Client: The target is a putative restriction endonuclease domain-containing protein from Nostocales.

Target sequence: MEGAPELIAEVAASSVSIDTHEKLKVYRRNQVQEYIVWRFQDGELDWFRLRQGNYILLESNSQGIIKSEVFPGLWLDKQAMLAGKLAKVIEIVQQGLTTVEHQNFVK

Starting minibinder: MKEFYKTLLDFLKKIKKEKIENPPNVILYGFLILLLILEDEDDEDDEESKEIKEVAEELLETIKKKTKGKKIEFVSSFEQ

Backbone model:
Amino acid sequence: MEGAPELIAEVAASSVSIDTHEKLKVYRRNQVQEYIVWRFQDGELDWFRLRQGNYILLESNSQGIIKSEVFPGLWLDKQAMLAGKLAKVIEIVQQGLTTVEHQNFVK
Amino acid sequence: MKEFYKTLLDFLKKIKKEKIENPPNVILYGFLILLLILEDEDDEDDEESKEIKEVAEELLETIKKKTKGKKIEFVSSFEQ
Repeated sequence: MEGAPELIAEVAASSVSIDTHEKLKVYRRNQVQEYIVWRFQDGELDWFRLRQGNYILLESNSQGIIKSEVFPGLWLDKQAMLAGKLAKVIEIVQQGLTTVEHQNFVK
Repeated sequence: MKEFYKTLLDFLKKIKKEKIENPPNVILYGFLILLLILEDEDDEDDEESKEIKEVAEELLETIKKKTKGKKIEFVSSFEQ
């Protein structure tokens, strides 16, 4: 197996997924740095970041954007994503790609 | 919901595969493709649903190949 993933993106049907708790245990053991889960029936999206052995939630800033720490330039307009406003979601990611942090990361 | 998925499919059909190489784009498009796969499981098996599933699976395989060196994984979980 090639190394454990640094980021996992998951779509799940509902928040009844007790699996999120169990998945966080497995992901922590494998040092998965970021875990995004969209529970689409609940209209919820959580973005976990591993810090000091525990996961924290990355929250939207004052503009409603969540920014990845492991992949600089990955910006997500959470409300646009949940509302299905795909043009806005893509626009925000493209804005993240213009940052110096992203350019330095992909070099 | 069906309008959302049709819009998503149209975007995915138009993207150039070489533009997926940036990790943020890889992650975004892979995430959106997972939504197409999940939606296809909720729809009936008509001709349009088959096409959506085939396009989504092909794109997801392409993205998975491009992410092997970047340690990114895409997961879908469906509960009936």

Consultant: All structures and binding effects here are computed, not measured.

Client: The first step mutates the binder from F to K at position 4 and F to L at position 11. What happens?

Consultant: The modelled interaction gets weaker, so the starting design remains the running best. In the binder's first helix, F4 rests on target G84 and L86, and F11 on I90. The variant has no reliable placement, but adding charge and shrinking a side chain probably suit this nonpolar patch poorly.

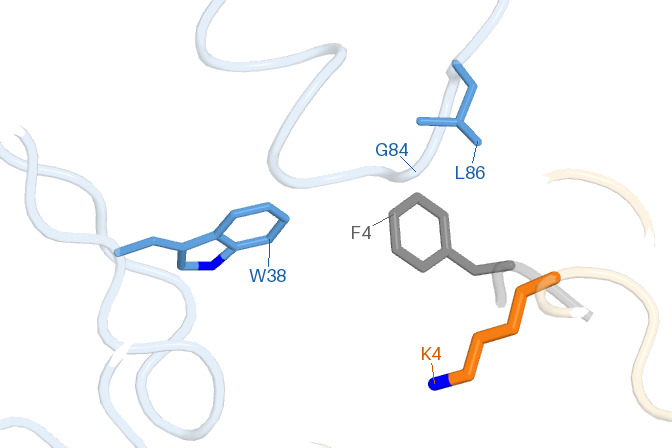
F to K at position 4, overlaid on the earlier pose, with the old side chain gray, the new orange, and target W38, G84 and L86 blue. Throughout, dashed lines are the polar contacts of just the one model drawn; the discussion ignores those that don't recur across predictions.

Client: What about L to Y at position 28 with K to F at position 70?

Consultant: That pair weakens the modelled interaction. L28, in the binder's second helix, nestles against target V89, I90 and V93, while loop residue K70 has no steady partner. The new contacts are uncertain; tyrosine may be too bulky and polar for that aliphatic surface.

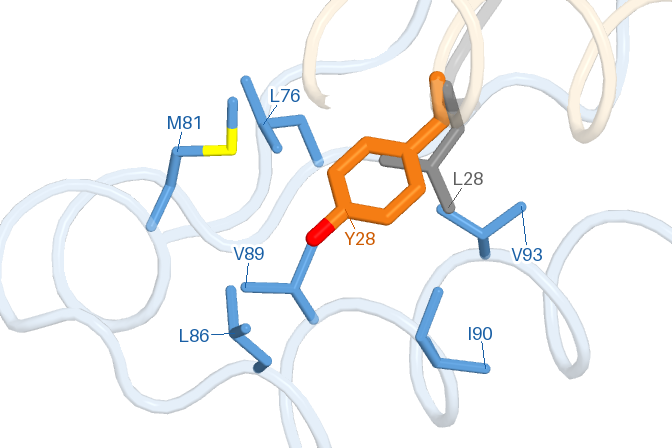
L to Y at position 28, with target M81, V89, I90 and V93.

Client: And F to Y at position 74, plus E to N at position 79?

Consultant: The modelled interaction comes out weaker. F74, on the binder's strand, contacts target A9, and loop residue E79 grazes target A13, S14, V16 and S17. With no dependable pose for the variant, the cause is unclear.

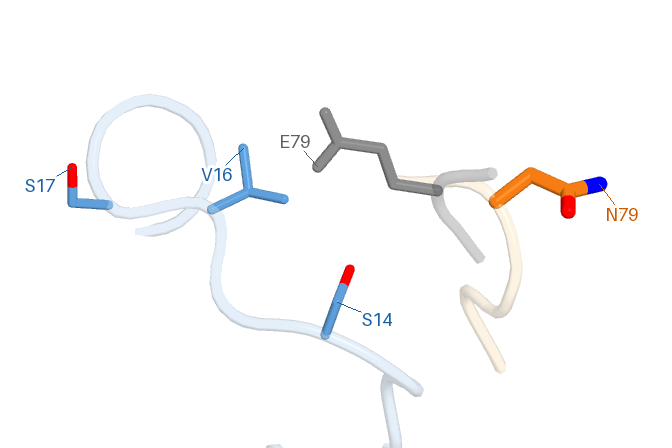
E to N at position 79, with target S14, V16 and S17.

Client: Next come L to I at position 34, I to R at position 72 and E to M at position 79.

Consultant: Together they give a weaker modelled interaction. Binder L34 lies against target E10 and V11, and binder I72 against F71. The new arrangement is unresolved, though charged arginine could be a poor substitute at a hydrophobic contact.

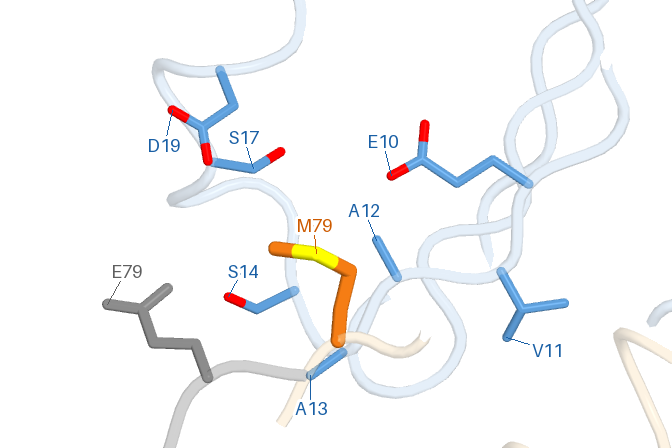
E to M at position 79, overlaid on the earlier pose, with target A13, S14 and S17.

Client: How do I to Q at position 27 and F to L at position 78 fare?

Consultant: The modelled interaction weakens. Binder I27 sits among target L7, F71 and L74, whereas binder F78 has no lasting contact. A polar amide in that greasy cluster is a plausible cause, but the variant cannot be placed reliably.

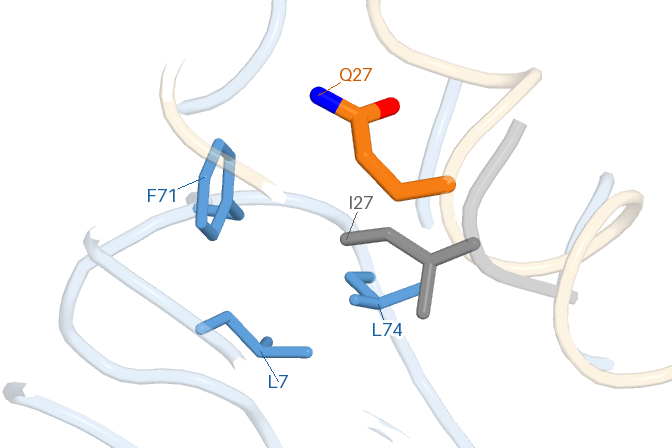
I to Q at position 27, with target L7, F71 and L74.

Client: Take L to I at position 35, F to K at position 74 and S to V at position 77.

Consultant: Here the modelled interaction gets much weaker. Binder L35 touches target V11 and W38, and binder F74 covers A9. The binder's S77 hydrogen-bonds to target E10 and pairs its backbone with V11 and A13. No clear pose emerges; losing both the hydroxyl and the ring may undermine the strand.

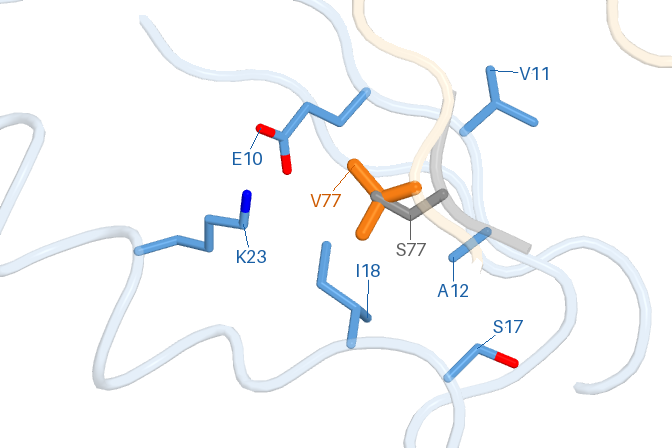
S to V at position 77, with target E10, V11, A12 and K23.

Client: What follows from N to E at position 25 and L to P at position 28?

Consultant: A weaker modelled interaction, with uncertain geometry. Binder N25 originally hydrogen-bonds to target Q94. Proline probably sacrifices L28's hydrophobic packing and, lacking a backbone NH, may distort the helix, though this step cannot separate the mutations.

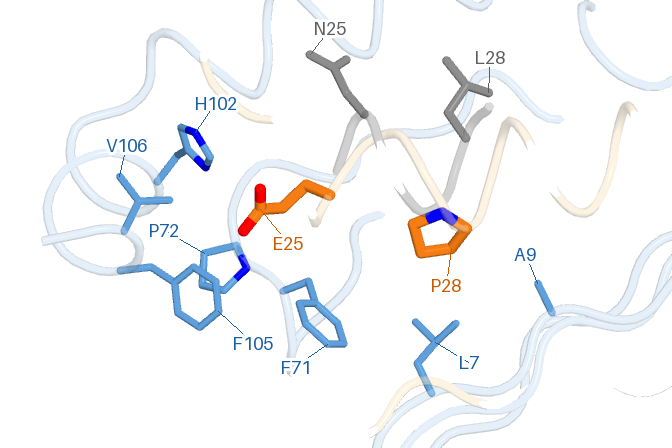
N to E at position 25 and L to P at position 28, overlaid on the earlier pose, with target L7, F71 and H102.

Client: Consider Y to M at position 29, F to V at position 31 and F to A at position 74.

Consultant: The modelled interaction is weaker, leaving the start as the running best. Binder Y29 only brushes target Q94, but binder F31 reaches A9, V11, I36, W38, L45 and M81. Shrinking both phenylalanines may leave gaps around target A9, although the new pose is unreliable.

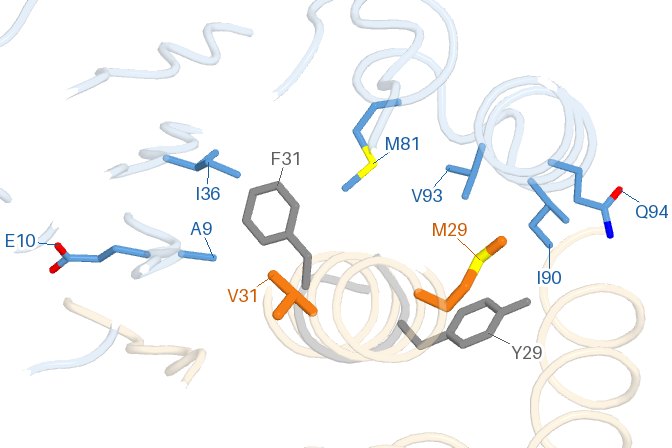
F to V at position 31 and Y to M at position 29, with target A9, I36, M81 and Q94.

Client: What about F to Y at position 4 and E to V at position 39?

Consultant: The modelled interaction gets stronger, making this the running best. Binder Y4 merely skims target G84 and gives up L86, while loop position 39, previously unengaged, now meets target F40. Replacing a carboxylate with a nonpolar group beside that ring may help, but neither mutation is tested alone.

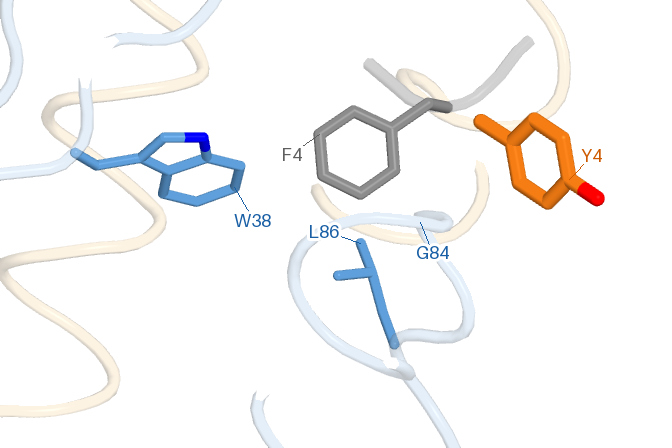
F to Y at position 4, with target W38, G84 and L86.

Client: And L to P at position 36?

Consultant: The modelled interaction stays about the same, and the mutation is not kept. Neither residue at this second-helix position steadily contacts the target, which may explain the tolerance.

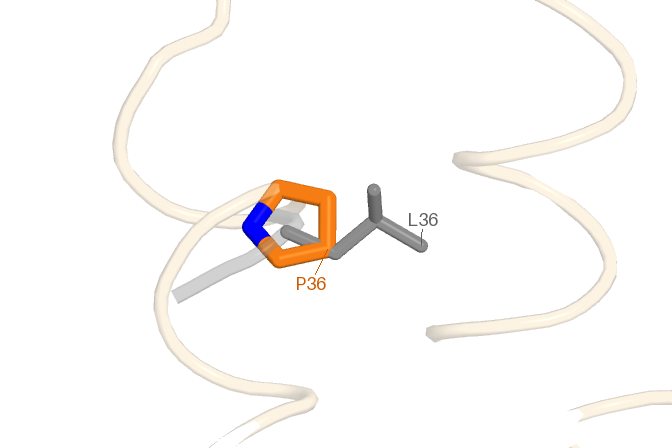
L to P at position 36, with no target residue near enough to draw.

Client: How about I to L at position 27 with V to I at position 75?

Consultant: They leave the modelled interaction much weaker. Binder I27 fits against target L7, F71 and L74; binder V75 touches E10 and forms backbone hydrogen bonds with A9 and V11. Both replacements remain hydrophobic, so shape may matter, but there is no trustworthy pose to show where.

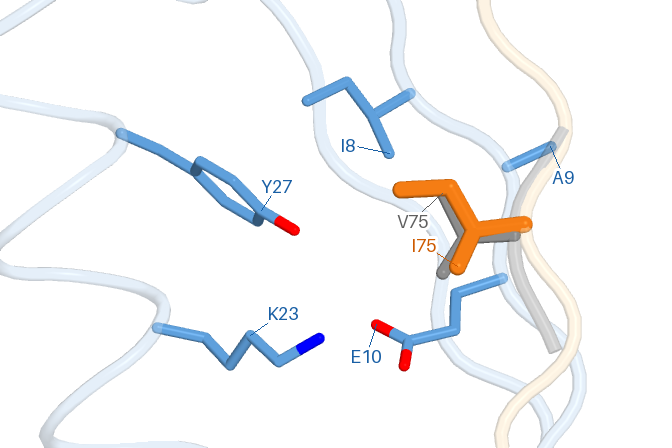
V to I at position 75, with target I8, A9 and E10.

Client: This step combines F to I at position 31, L to G at position 38 and E to I at position 73.

Consultant: The modelled interaction strengthens, and all three join the running best. The binder's smaller I31 retains target A9 and W38, its G38 releases V11 and A12, and its I73 preserves the P5 contact and backbone pairing with L7 and A9. Binder F78 now settles onto target V11, A12 and A13, possibly using room that L38 vacates.

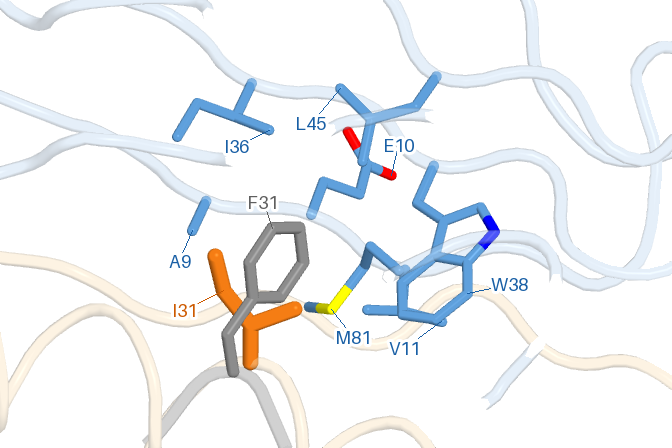
F to I at position 31, with target A9, I36, W38 and M81.

Client: Then I to N at position 73, S to A at position 77 and F to V at position 78?

Consultant: The modelled interaction becomes far weaker, with no credible placement. Asparagine puts a polar group by target P5, alanine lacks serine's hydroxyl for target E10, and valine offers less surface to target V11 through A13. Any of these could contribute.

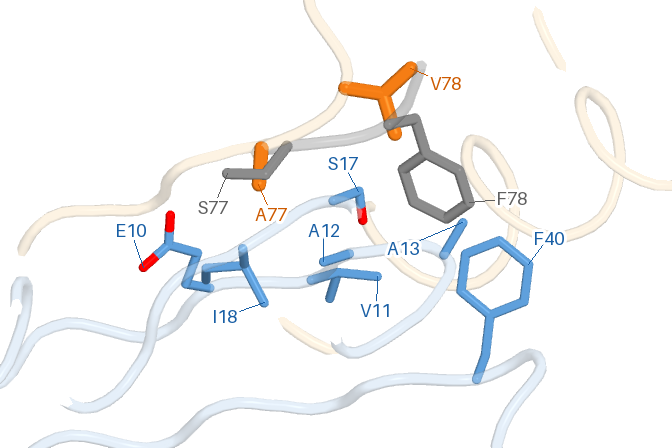
S to A at position 77 and F to V at position 78, with target E10, V11, A12 and A13.

Client: What does L to A at position 34 do?

Consultant: It leaves the modelled interaction essentially unchanged, so the binder keeps L34. Its contact with target V11 fades to a graze with alanine, while binder K71 picks up target A4. Bulk here seems dispensable.

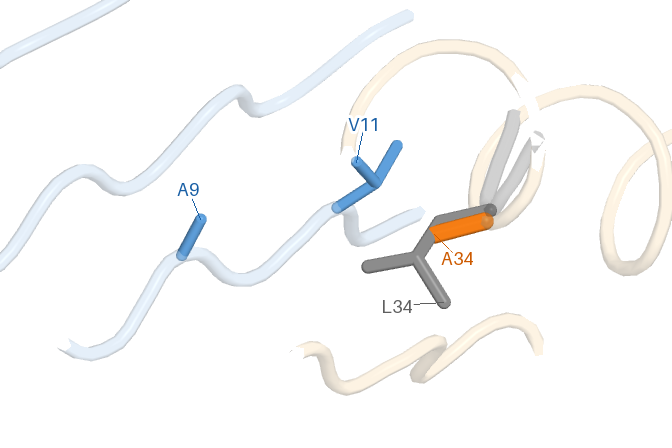
L to A at position 34, with target A9 and V11.

Client: And K to R at position 70 with F to Y at position 78?

Consultant: A stronger modelled interaction results, and both carry forward. Where binder K70 only brushes target F71, R70 forms a salt bridge with E6 and leans on F105. Binder Y78 keeps target V11 through A13 and adds F40. Either gain could matter, and contacts also shift elsewhere, including a new hydrogen bond from binder Y4 to the target's G84 backbone.

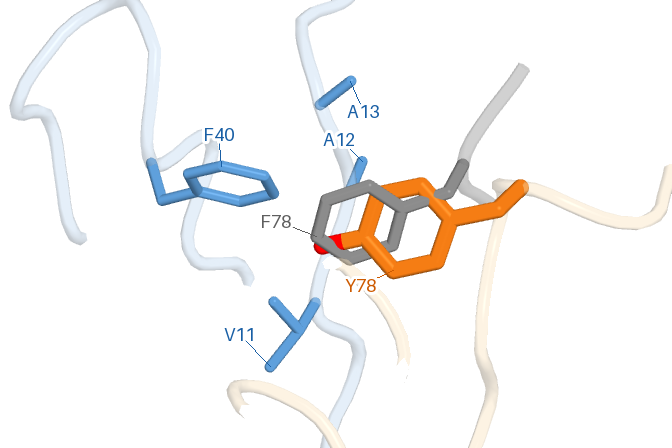
F to Y at position 78, with target V11, A12, A13 and F40.

Client: What about N to E at position 25 alone?

Consultant: The modelled interaction grows stronger, giving a new running best. Binder E25 keeps the hydrogen bond to target Q94 and also reaches L97, probably through its extra length. Binder L28 and I31 gain target M81 and I36 respectively, while binder Y4 loses its hydrogen bond. This suggests proline is the problem in the earlier pairing, although the background differs.

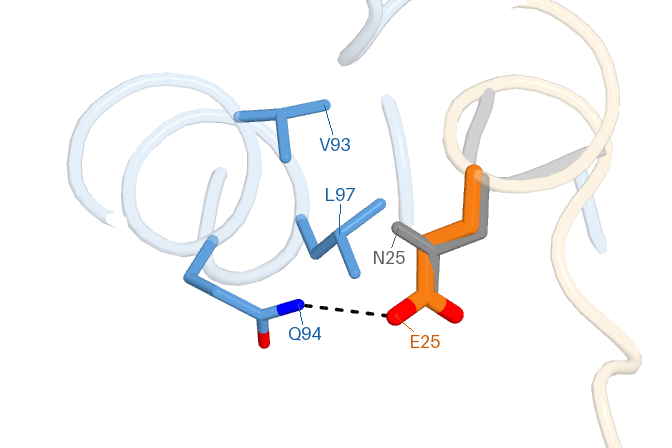
N to E at position 25, with target V93, Q94 and L97.

Client: What does L to P at position 36 do in this running best?

Consultant: It makes the modelled interaction much weaker. The position still has no steady partner, but binder F11 loses target L86, binder L28 loses M81, and binder K71 loses a hydrogen bond to E6; only binder T7 gains a contact, with L86. Since the same mutation is neutral earlier, this design may be less tolerant of a bent helix.

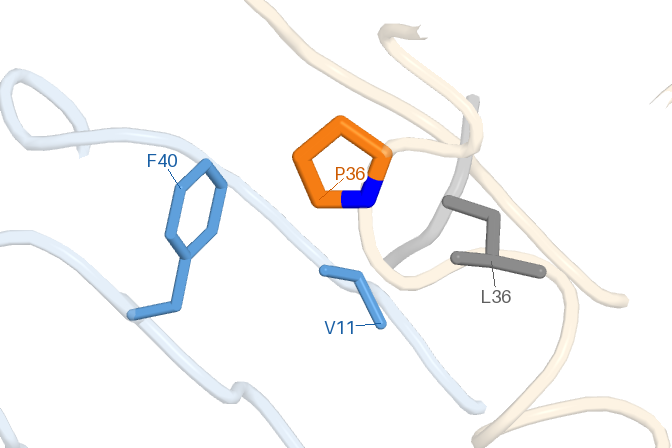
L to P at position 36, with target V11 and F40.

Client: And P to G at position 24?

Consultant: The modelled interaction weakens sharply. Near the start of the binder's second helix, P24 presses against target G73, L74, L97 and H102, whereas glycine only skims L74, V93 and L97. The ring probably supplies both packing surface and rigidity.

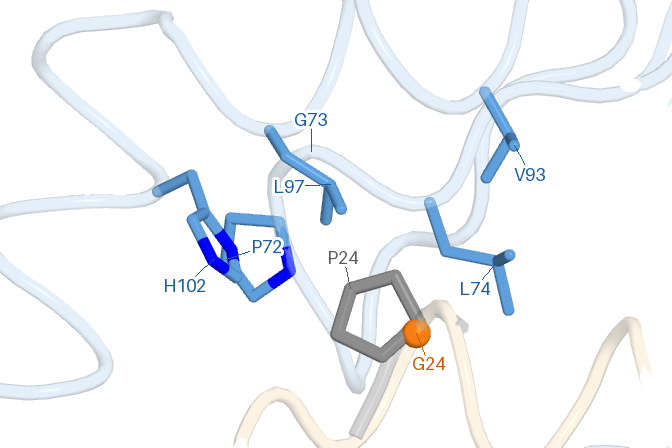
P to G at position 24, with target G73, L74, L97 and H102.

Client: Which design is best overall?

Consultant: The one from the step that changes only N to E at position 25. It also carries Y4, I31, G38, V39, R70, I73 and Y78. Its interface is confidently predicted, and its modelled interaction is much stronger than the starting design's.

Final sequence: MKEYYKTLLDFLKKIKKEKIENPPEVILYGILILLLIGVDEDDEDDEESKEIKEVAEELLETIKKKTKGRKIIFVSSYEQ

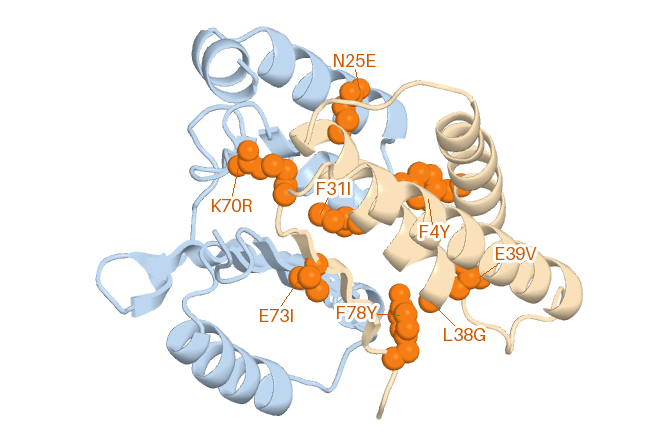
The final complex, with the target pale blue, the binder pale orange and mutated side chains as orange spheres.

Client: What does this target want from a binder?

Consultant: The predictions favor a hydrophobic helix face beside a paired strand. On the binder, that means proline at 24, nonpolar side chains at 27, 28, 31, 32 and 35, and glutamate at 25 reaching target Q94, with binder L8 and F11 covering target L86. Binder positions 71 to 77 pair with the target backbone from E6 to V11, and serine at 77 bonds to target E10 and K23. Flanking that strand, the favored design has arginine at 70 for target E6 and an aromatic ring at 78.

They disfavor glycine at 24, proline within the second helix, and combinations that put polar or charged groups on hydrophobic contacts. Even conservative swaps at 27 and 75 fare poorly together, while position 34 tolerates a smaller side chain.